The target is redox-active disulfide protein 1 from the Methanomada group: MVKVEVFTSPMCPHCPAAKRVVEEVAKEMPIEVEYIDVTQNPQKAMEYGIMAVPTIVIDGEIEFIGAPTKEALIEAIKKRL

The starting binder is a nanobody (VHH): EVQLVESGGGLVQPGGSLTLSCAASGFTIRNYNLAWYRQAPGKKRELVAGVFLDGLRLYMDSVKGRFTISRDNAKNSVYLQMNSLRAEDTAVYYCAAYDARRPGEEPDYWGQGTLVTVSS

Modelled complex:
């Protein structure tokens, strides 16, 4: 199952949009979604070198910085199916 | 002209300390997440420490407890205090800035780098 990690923070103005897109895609595709608050898990953000939120990591690879379109997210997931 | 200018690098013995400074001009750092990267010869450039505009600080494991990143928006500068230096800390250190209002894959600005050599 494709794993989608969404890195966020409490003060992130574009993170709600990213969450909405990811949740819409999760209704249509078999993905495992984890939301990671960088203020609570800074070590995981550091592991990927993440200095911007939202950042979307798919199967361990950074694929989007900022909120993607639904179509772009679907495309990126399909490459791993 | 937009610039990030690093200073404070040099030759230091193991166990010593250095303070790196990065002065920004041509833009204000207030809306930026700021980072120090380093690159040793033959190695990939790696994130050493970061400071988000909301005050969150990140450190790579090997420097945690030894290095402190800080920002001073009034002086338009970011700093890296490096204590208990080891030979493995030898690298060119780069300052980088990310516009938090327009997140991108790459920093919006890079400095030119400052060399730190830790050698007995």
């Amino acid at each position: 199952m494709v794993k989608v990690e969404v890195f966020t923070s409490p003060m992130c103005p574009h993170c709600p949009a990213a969450k909405r897109v990811v949740e819409e895609v999760a209704k249509e595709m078999p993905i495992e979604v984890e939301y990671i608050d960088v203020t609570q898990n800074p070590q995981k953000a550091m592991e990927y070198g993440i200095m911007a939120v939202p950042t979307i990591v798919i199967d361990g690879e950074i694929e989007f910085i900022g909120a993607p379109t639904k179509e772009a997210l679907i495309e990126a997931i399909k490459k791993r199916l | 002209e937009v610039q990030l200018v690093e200073s404070g690098g040099g030759l230091v013995q193991p166990g010593g300390s250095l303070t790196l400074s990065c002065a920004a001009s041509g833009f204000t750092i207030r809306n930026y997440n700021l980072a120090w990267y380093r690159q040793a010869p033959g190695k990939k450039r790696e994130l050493v420490a970061g400071v988000f505009l909301d005050g969150l600080r990140l450190y790579m494991d090997s420097v945690k407890g030894r290095f402190t990143i800080s920002r001073d928006n009034a002086k338009n500068s970011v700093y890296l205090q490096m204590n208990s230096l080891r030979a493995e800390d030898t690298a060119v250190y780069y300052c980088a800035a990310y516009d938090a209002r327009r997140p991108g894959e790459e920093p919006d600005y890079w400095g030119q780098g400052t060399l730190v050599t830790v050698s007995s």

Residues are numbered sequentially along each chain, not by an antibody scheme. The site centres on a target loop bearing Met51. The binder's Ala35, Leu47, Phe52 and Tyr98 gather around this methionine, and its Asn33 hydrogen-bonds to the Met51 backbone. On the target's neighbouring helical surface, Val38 and Thr39 meet binder Leu56, Pro42 and Met46 meet binder Leu58, and Gln43 forms a hydrogen bond with binder Asp61. In CDR3, Glu105 lies against the target's strand residue Ile65. All structures and binding effects described here are predicted by computation, and none has been measured.

The first variant, L58Q, has a negative predicted effect. Leu58 in CDR2 rests on the target's Pro42 and Met46, and with glutamine there the complex cannot be modelled reliably. A polar amide is probably a poor partner for these nonpolar side chains.

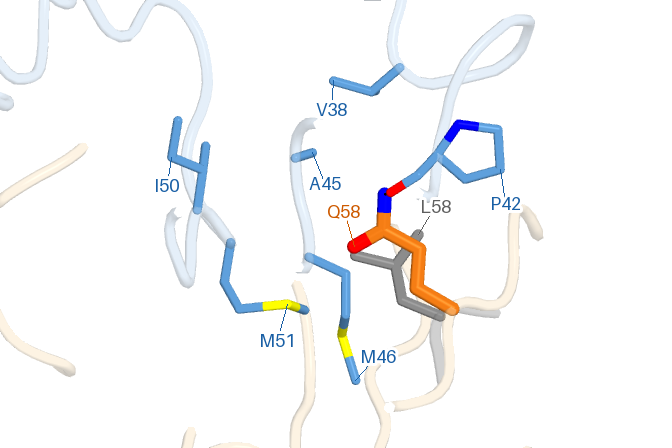
L58Q near target Pro42, Ala45 and Met46, with the old side chain in gray, the new one in orange and target residues in blue. In every panel, a dashed line is a polar contact in that particular model; some don't hold up in repeat predictions, and the text doesn't count them.

D54E leaves predicted binding about the same. The binder's aspartate only grazes target Met11, whereas the longer glutamate lies against it and hydrogen-bonds to target Ser9. The bond from binder Asp61 to target Gln43 disappears, perhaps cancelling the benefit. The starting design stays in place.

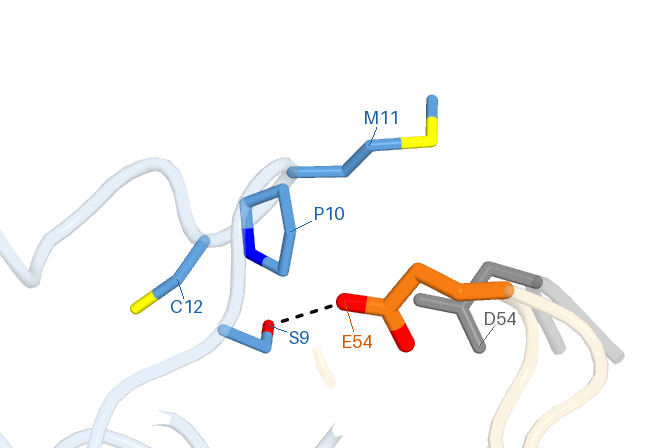
D54E beside target Ser9, Pro10, Met11 and Cys12.

Combining L58A with Y98M gives a predicted loss. Alanine shortens the side chain that reaches target Pro42 and Met46, while methionine replaces the ring against target Met51. No dependable structure emerges, and the cost cannot be divided between the two mutations.

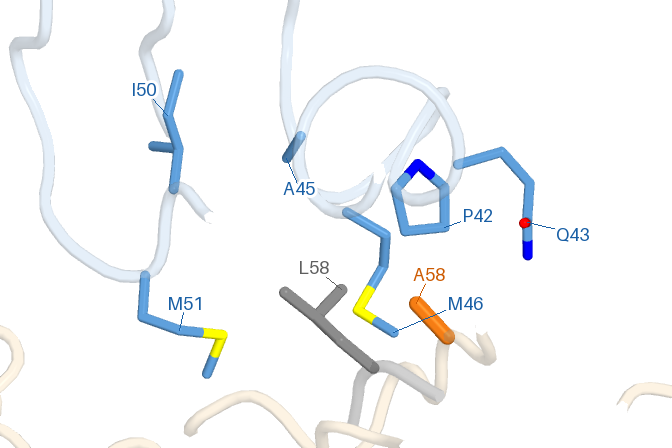
L58A, one of two mutations in this variant, near target Pro42, Ala45 and Met46.

With Y59F, the predicted effect is neutral. Binder Tyr59 only brushes the target's Gln43 and Met46, and phenylalanine stays at the fringe of Met46. The hydroxyl seems to contribute little, and the tyrosine is retained.

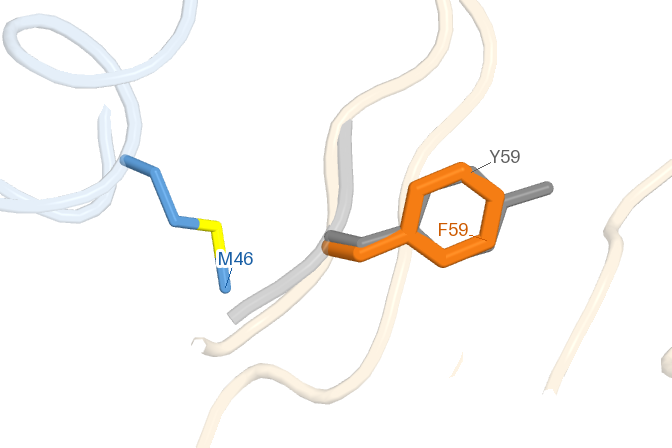
Y59F beside target Met46.

G104R brings a predicted gain. In CDR3, glycine has only marginal contact with target Ile65, and arginine merely skims Ile65 and Ala52, so local contacts do not explain the result. The binder may settle differently: its Phe52 now meets target Val38, and its Leu53 and Asp54 meet target Met11. This variant becomes the best design so far.

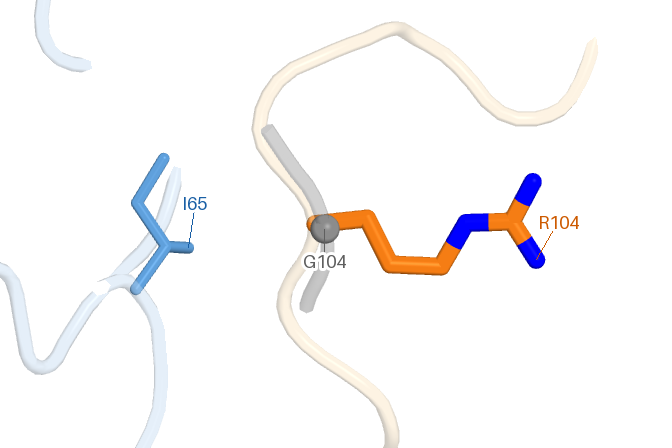
G104R beside target Ile65.

On that background, the predicted effect of N33S is negative. Asn33 in CDR1 hydrogen-bonds to the backbone of target Met51. Serine can also form hydrogen bonds but may be too short to make this one, although the variant's placement is too uncertain to tell.

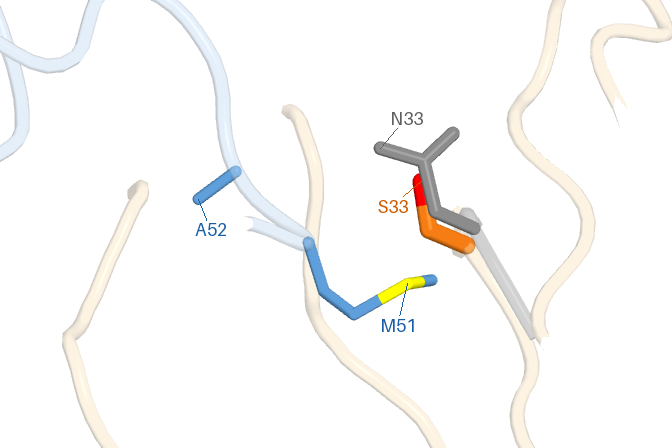
N33S beside target Met51 and Ala52.

A35F together with R104I produces a large predicted loss. In the best design so far, binder Ala35 just reaches target Met51, and binder Arg104 sits loosely by target Ala52 and Ile65. The variant has no reliable bound model. A phenyl ring could crowd Met51, but removing the arginine may also matter.

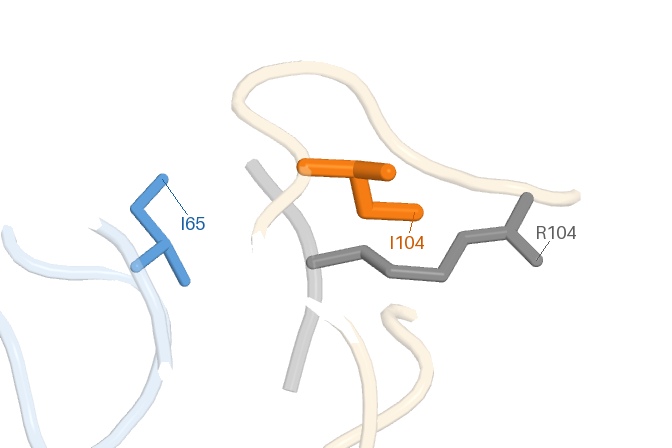
R104I, one of two mutations in this variant, beside target Ile65.

Y59L makes no appreciable difference to predicted binding. Like tyrosine, leucine hardly reaches target Met46. Neighbouring binder Leu58 gains contact with target Ala45 and Met46, to no evident benefit. Position 59 again looks peripheral, and the mutation is not kept.

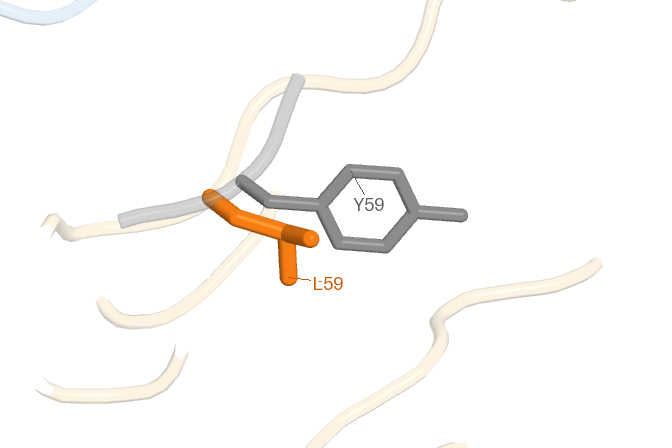
Y59L, with no target residue close enough to be drawn.

For Y98D, the predicted effect is strongly negative. Tyr98 in CDR3 lies against target Met51, and aromatic rings generally pair well with methionine's polarizable sulfur. Aspartate offers a small charged group instead, which may be why no convincing complex is obtained.

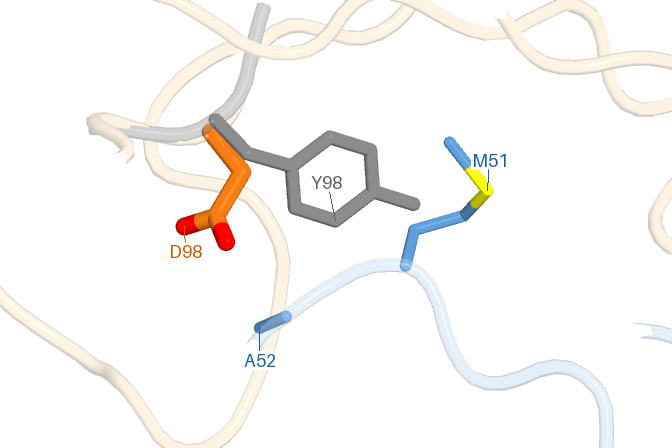
Y98D beside target Met51 and Ala52.

L56I has a positive predicted effect. Isoleucine keeps leucine's contacts with target Val38 and Thr39 and adds Pro42. Elsewhere, binder Asp54 gains contact with Thr39 and a hydrogen bond to the target's Met11 backbone, while binder Lys64 bonds to target Gln43. Branching closer to the backbone may seat CDR2 more snugly. Ile56 joins Arg104 in the best design so far.

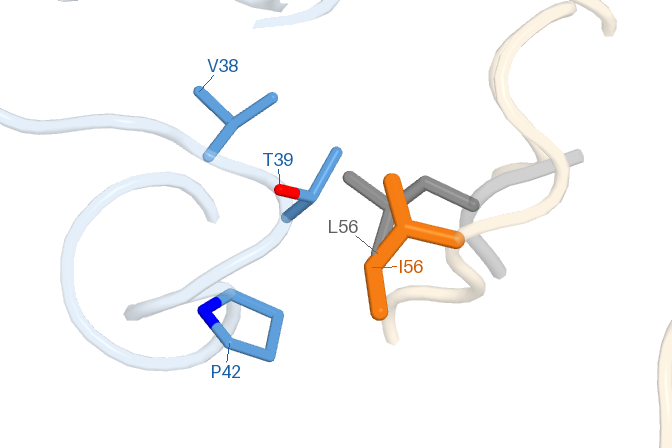
L56I beside target Val38, Thr39 and Pro42.

P103F leads to a large predicted loss. Pro103 in CDR3 nestles among the target's His14, Val53 and Gly66, whereas the phenylalanine variant cannot be placed with confidence. Proline is compact and restricts the backbone, so both the fit and the loop's shape may depend on it.

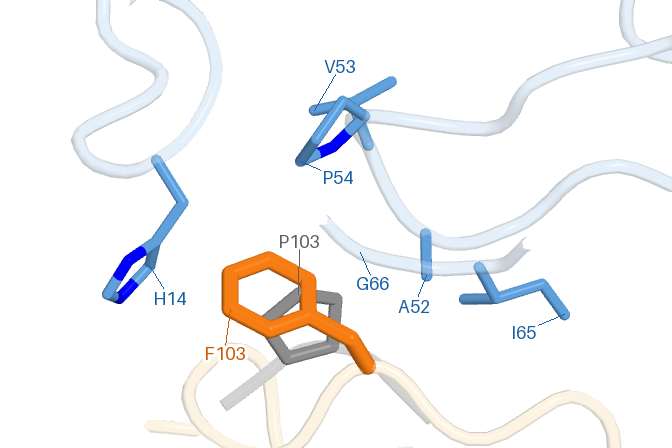
P103F among target His14, Val53, Ile65 and Gly66.

Pairing N33H with A35E has a strongly negative predicted effect. Both original binder residues engage target Met51, the asparagine through a hydrogen bond to its backbone and the alanine through nonpolar contact. Histidine could disturb the bond, and glutamate could bury a charge. With two mutations and no trustworthy structure, neither can be singled out.

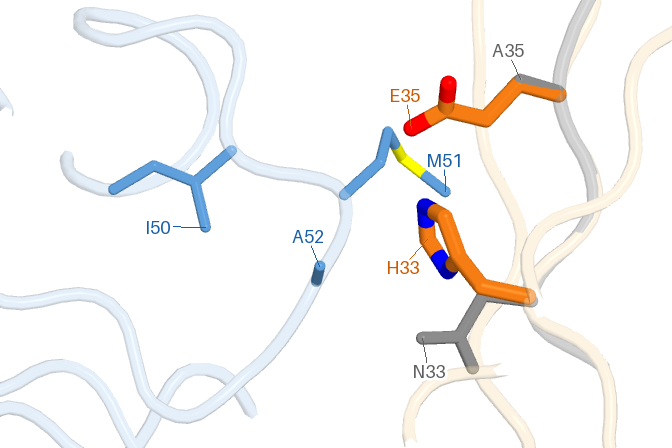
N33H and A35E, laid onto the earlier design's pose, near target Ile50, Met51 and Ala52.

I56L with E105G results in a predicted loss. The restored leucine still meets target Val38, Thr39 and Pro42, but the contacts that binder Asp54 and Lys64 gained with isoleucine vanish. Glycine also gives up most of Glu105's contact with target Ile65. The earlier L56I result suggests that the reversal contributes, while the share of E105G is unknown.

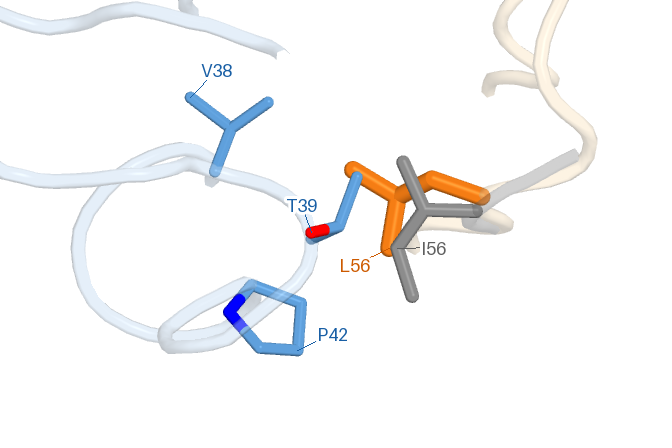
I56L, one of two mutations in this variant, beside target Val38, Thr39 and Pro42.

The predicted effect of L58I is negative. Isoleucine retains leucine's contacts with target Pro42 and Met46 and even adds Met51, so the contacts do not account for the loss. The same exchange is favorable at binder position 56, a reminder that a conservative substitution depends on its surroundings.

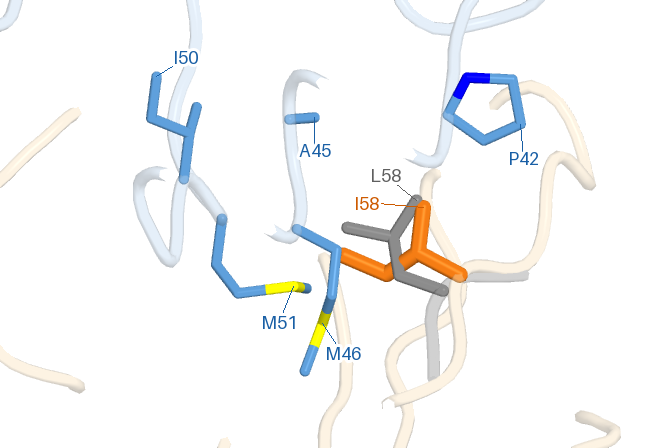
L58I near target Pro42, Met46 and Met51.

A35V causes a large predicted loss. Binder Ala35 sets its methyl group against target Met51, and with valine the bound arrangement becomes uncertain. Since valine is also nonpolar, lack of room is the likely cause. That would also fit the paired variants carrying phenylalanine or glutamate here.

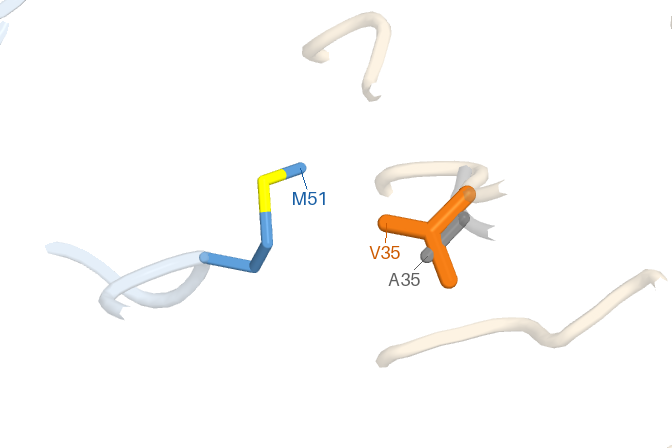
A35V beside target Met51.

When I56S and P103M are made together, the predicted loss is large. Serine keeps only target Thr39, giving up Val38 and Pro42. Methionine retains target His14 and Gly66 but trades Val53 for Ile65. Target Met11 also loses its contact with binder Leu53 and its backbone bond to binder Asp54. Either mutation, or both, could be responsible.

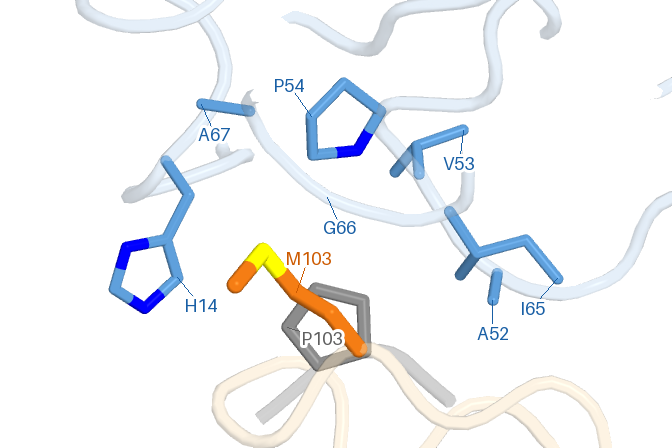
P103M, one of two mutations in this variant, among target His14, Val53, Ile65 and Gly66.

D54E, now made in the design carrying Ile56 and Arg104, yields a large predicted gain. Here binder Asp54 already hydrogen-bonds to target Ser9 and the Met11 backbone, and touches Met11 and Thr39. Glutamate preserves all of this and also reaches target Pro10. Its extra methylene may allow better bonding geometry once CDR2 sits against this loop. The mutation is neutral in the starting design, so its value depends on the background. Glu54 is carried forward.

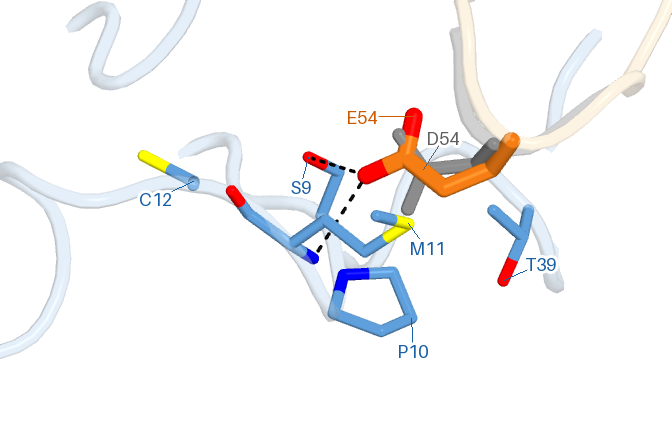
D54E beside target Ser9, Pro10, Met11 and Thr39.

L58D has a strongly negative predicted effect. Aspartate still touches target Pro42 and Met46, while binder Phe52 loses contact with target Val53. Proximity alone is not enough: a carboxylate against nonpolar residues probably sheds water without gaining a polar partner in return.

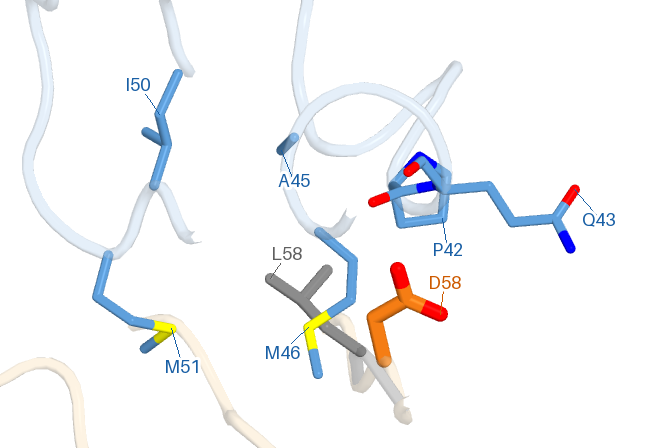
L58D near target Pro42, Ala45 and Met46.

F52Y combined with A100I gives a predicted gain. In CDR2, tyrosine keeps the ring's contacts with target Val38, Met51 and Val53, adds Ser9, and hydrogen-bonds to the target's Ile50 backbone. In CDR3, isoleucine rests on target Pro13, which alanine scarcely reaches. Both changes look useful, but neither is tested alone, and both are kept.

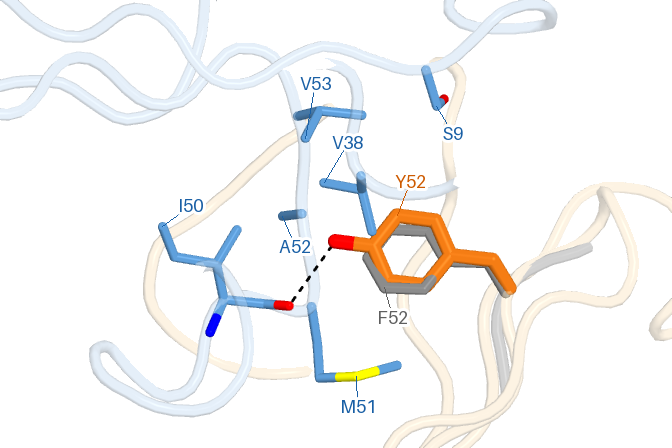
F52Y, one of two mutations in this variant, among target Ser9, Val38, Ile50, Met51 and Val53.

The best design overall carries F52Y, D54E, L56I, A100I and G104R. It shows a large predicted gain over the start, and its interface is modelled with confidence. Its sequence is: EVQLVESGGGLVQPGGSLTLSCAASGFTIRNYNLAWYRQAPGKKRELVAGVYLEGIRLYMDSVKGRFTISRDNAKNSVYLQMNSLRAEDTAVYYCAAYDIRRPREEPDYWGQGTLVTVSS

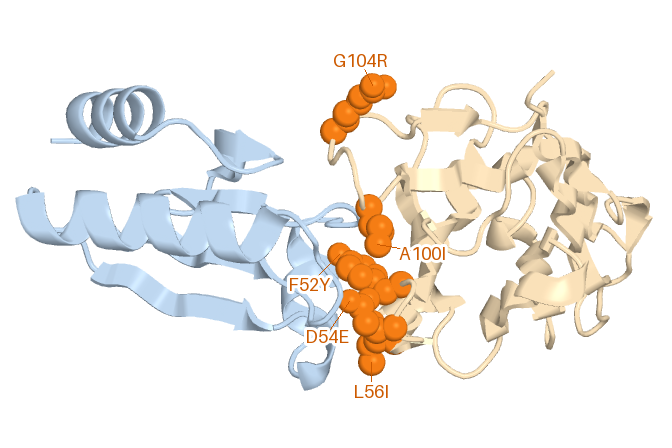
The final complex, with the target in pale blue, the binder in pale orange and the side chains that differ from the start as orange spheres.

Against this target, the predictions favor a binder that encloses target Met51 closely. That means a small alanine at binder position 35, aromatic rings at 52 and 98, and an asparagine at 33 to bond with the methionine's backbone. Framework Leu47 completes the enclosure, though it is not varied. Facing the target's helical surface, they favor aliphatic side chains of particular shapes, with isoleucine at 56 and leucine at 58.

Around this core, the preferred binder has Glu54 to engage the target loop from Ser9 to Met11, and a compact Pro103 against target His14, Val53 and Gly66. Binder Tyr52 and Ile100 are favored as a pair, and arginine is favored over glycine at 104, possibly for an indirect reason. Binder position 59 tolerates both nonpolar replacements tried. The changes to avoid, by these predictions, are extra bulk at 35 or 103, polar or charged residues at 58, aspartate in place of the ring at 98, and a shorter side chain at 33.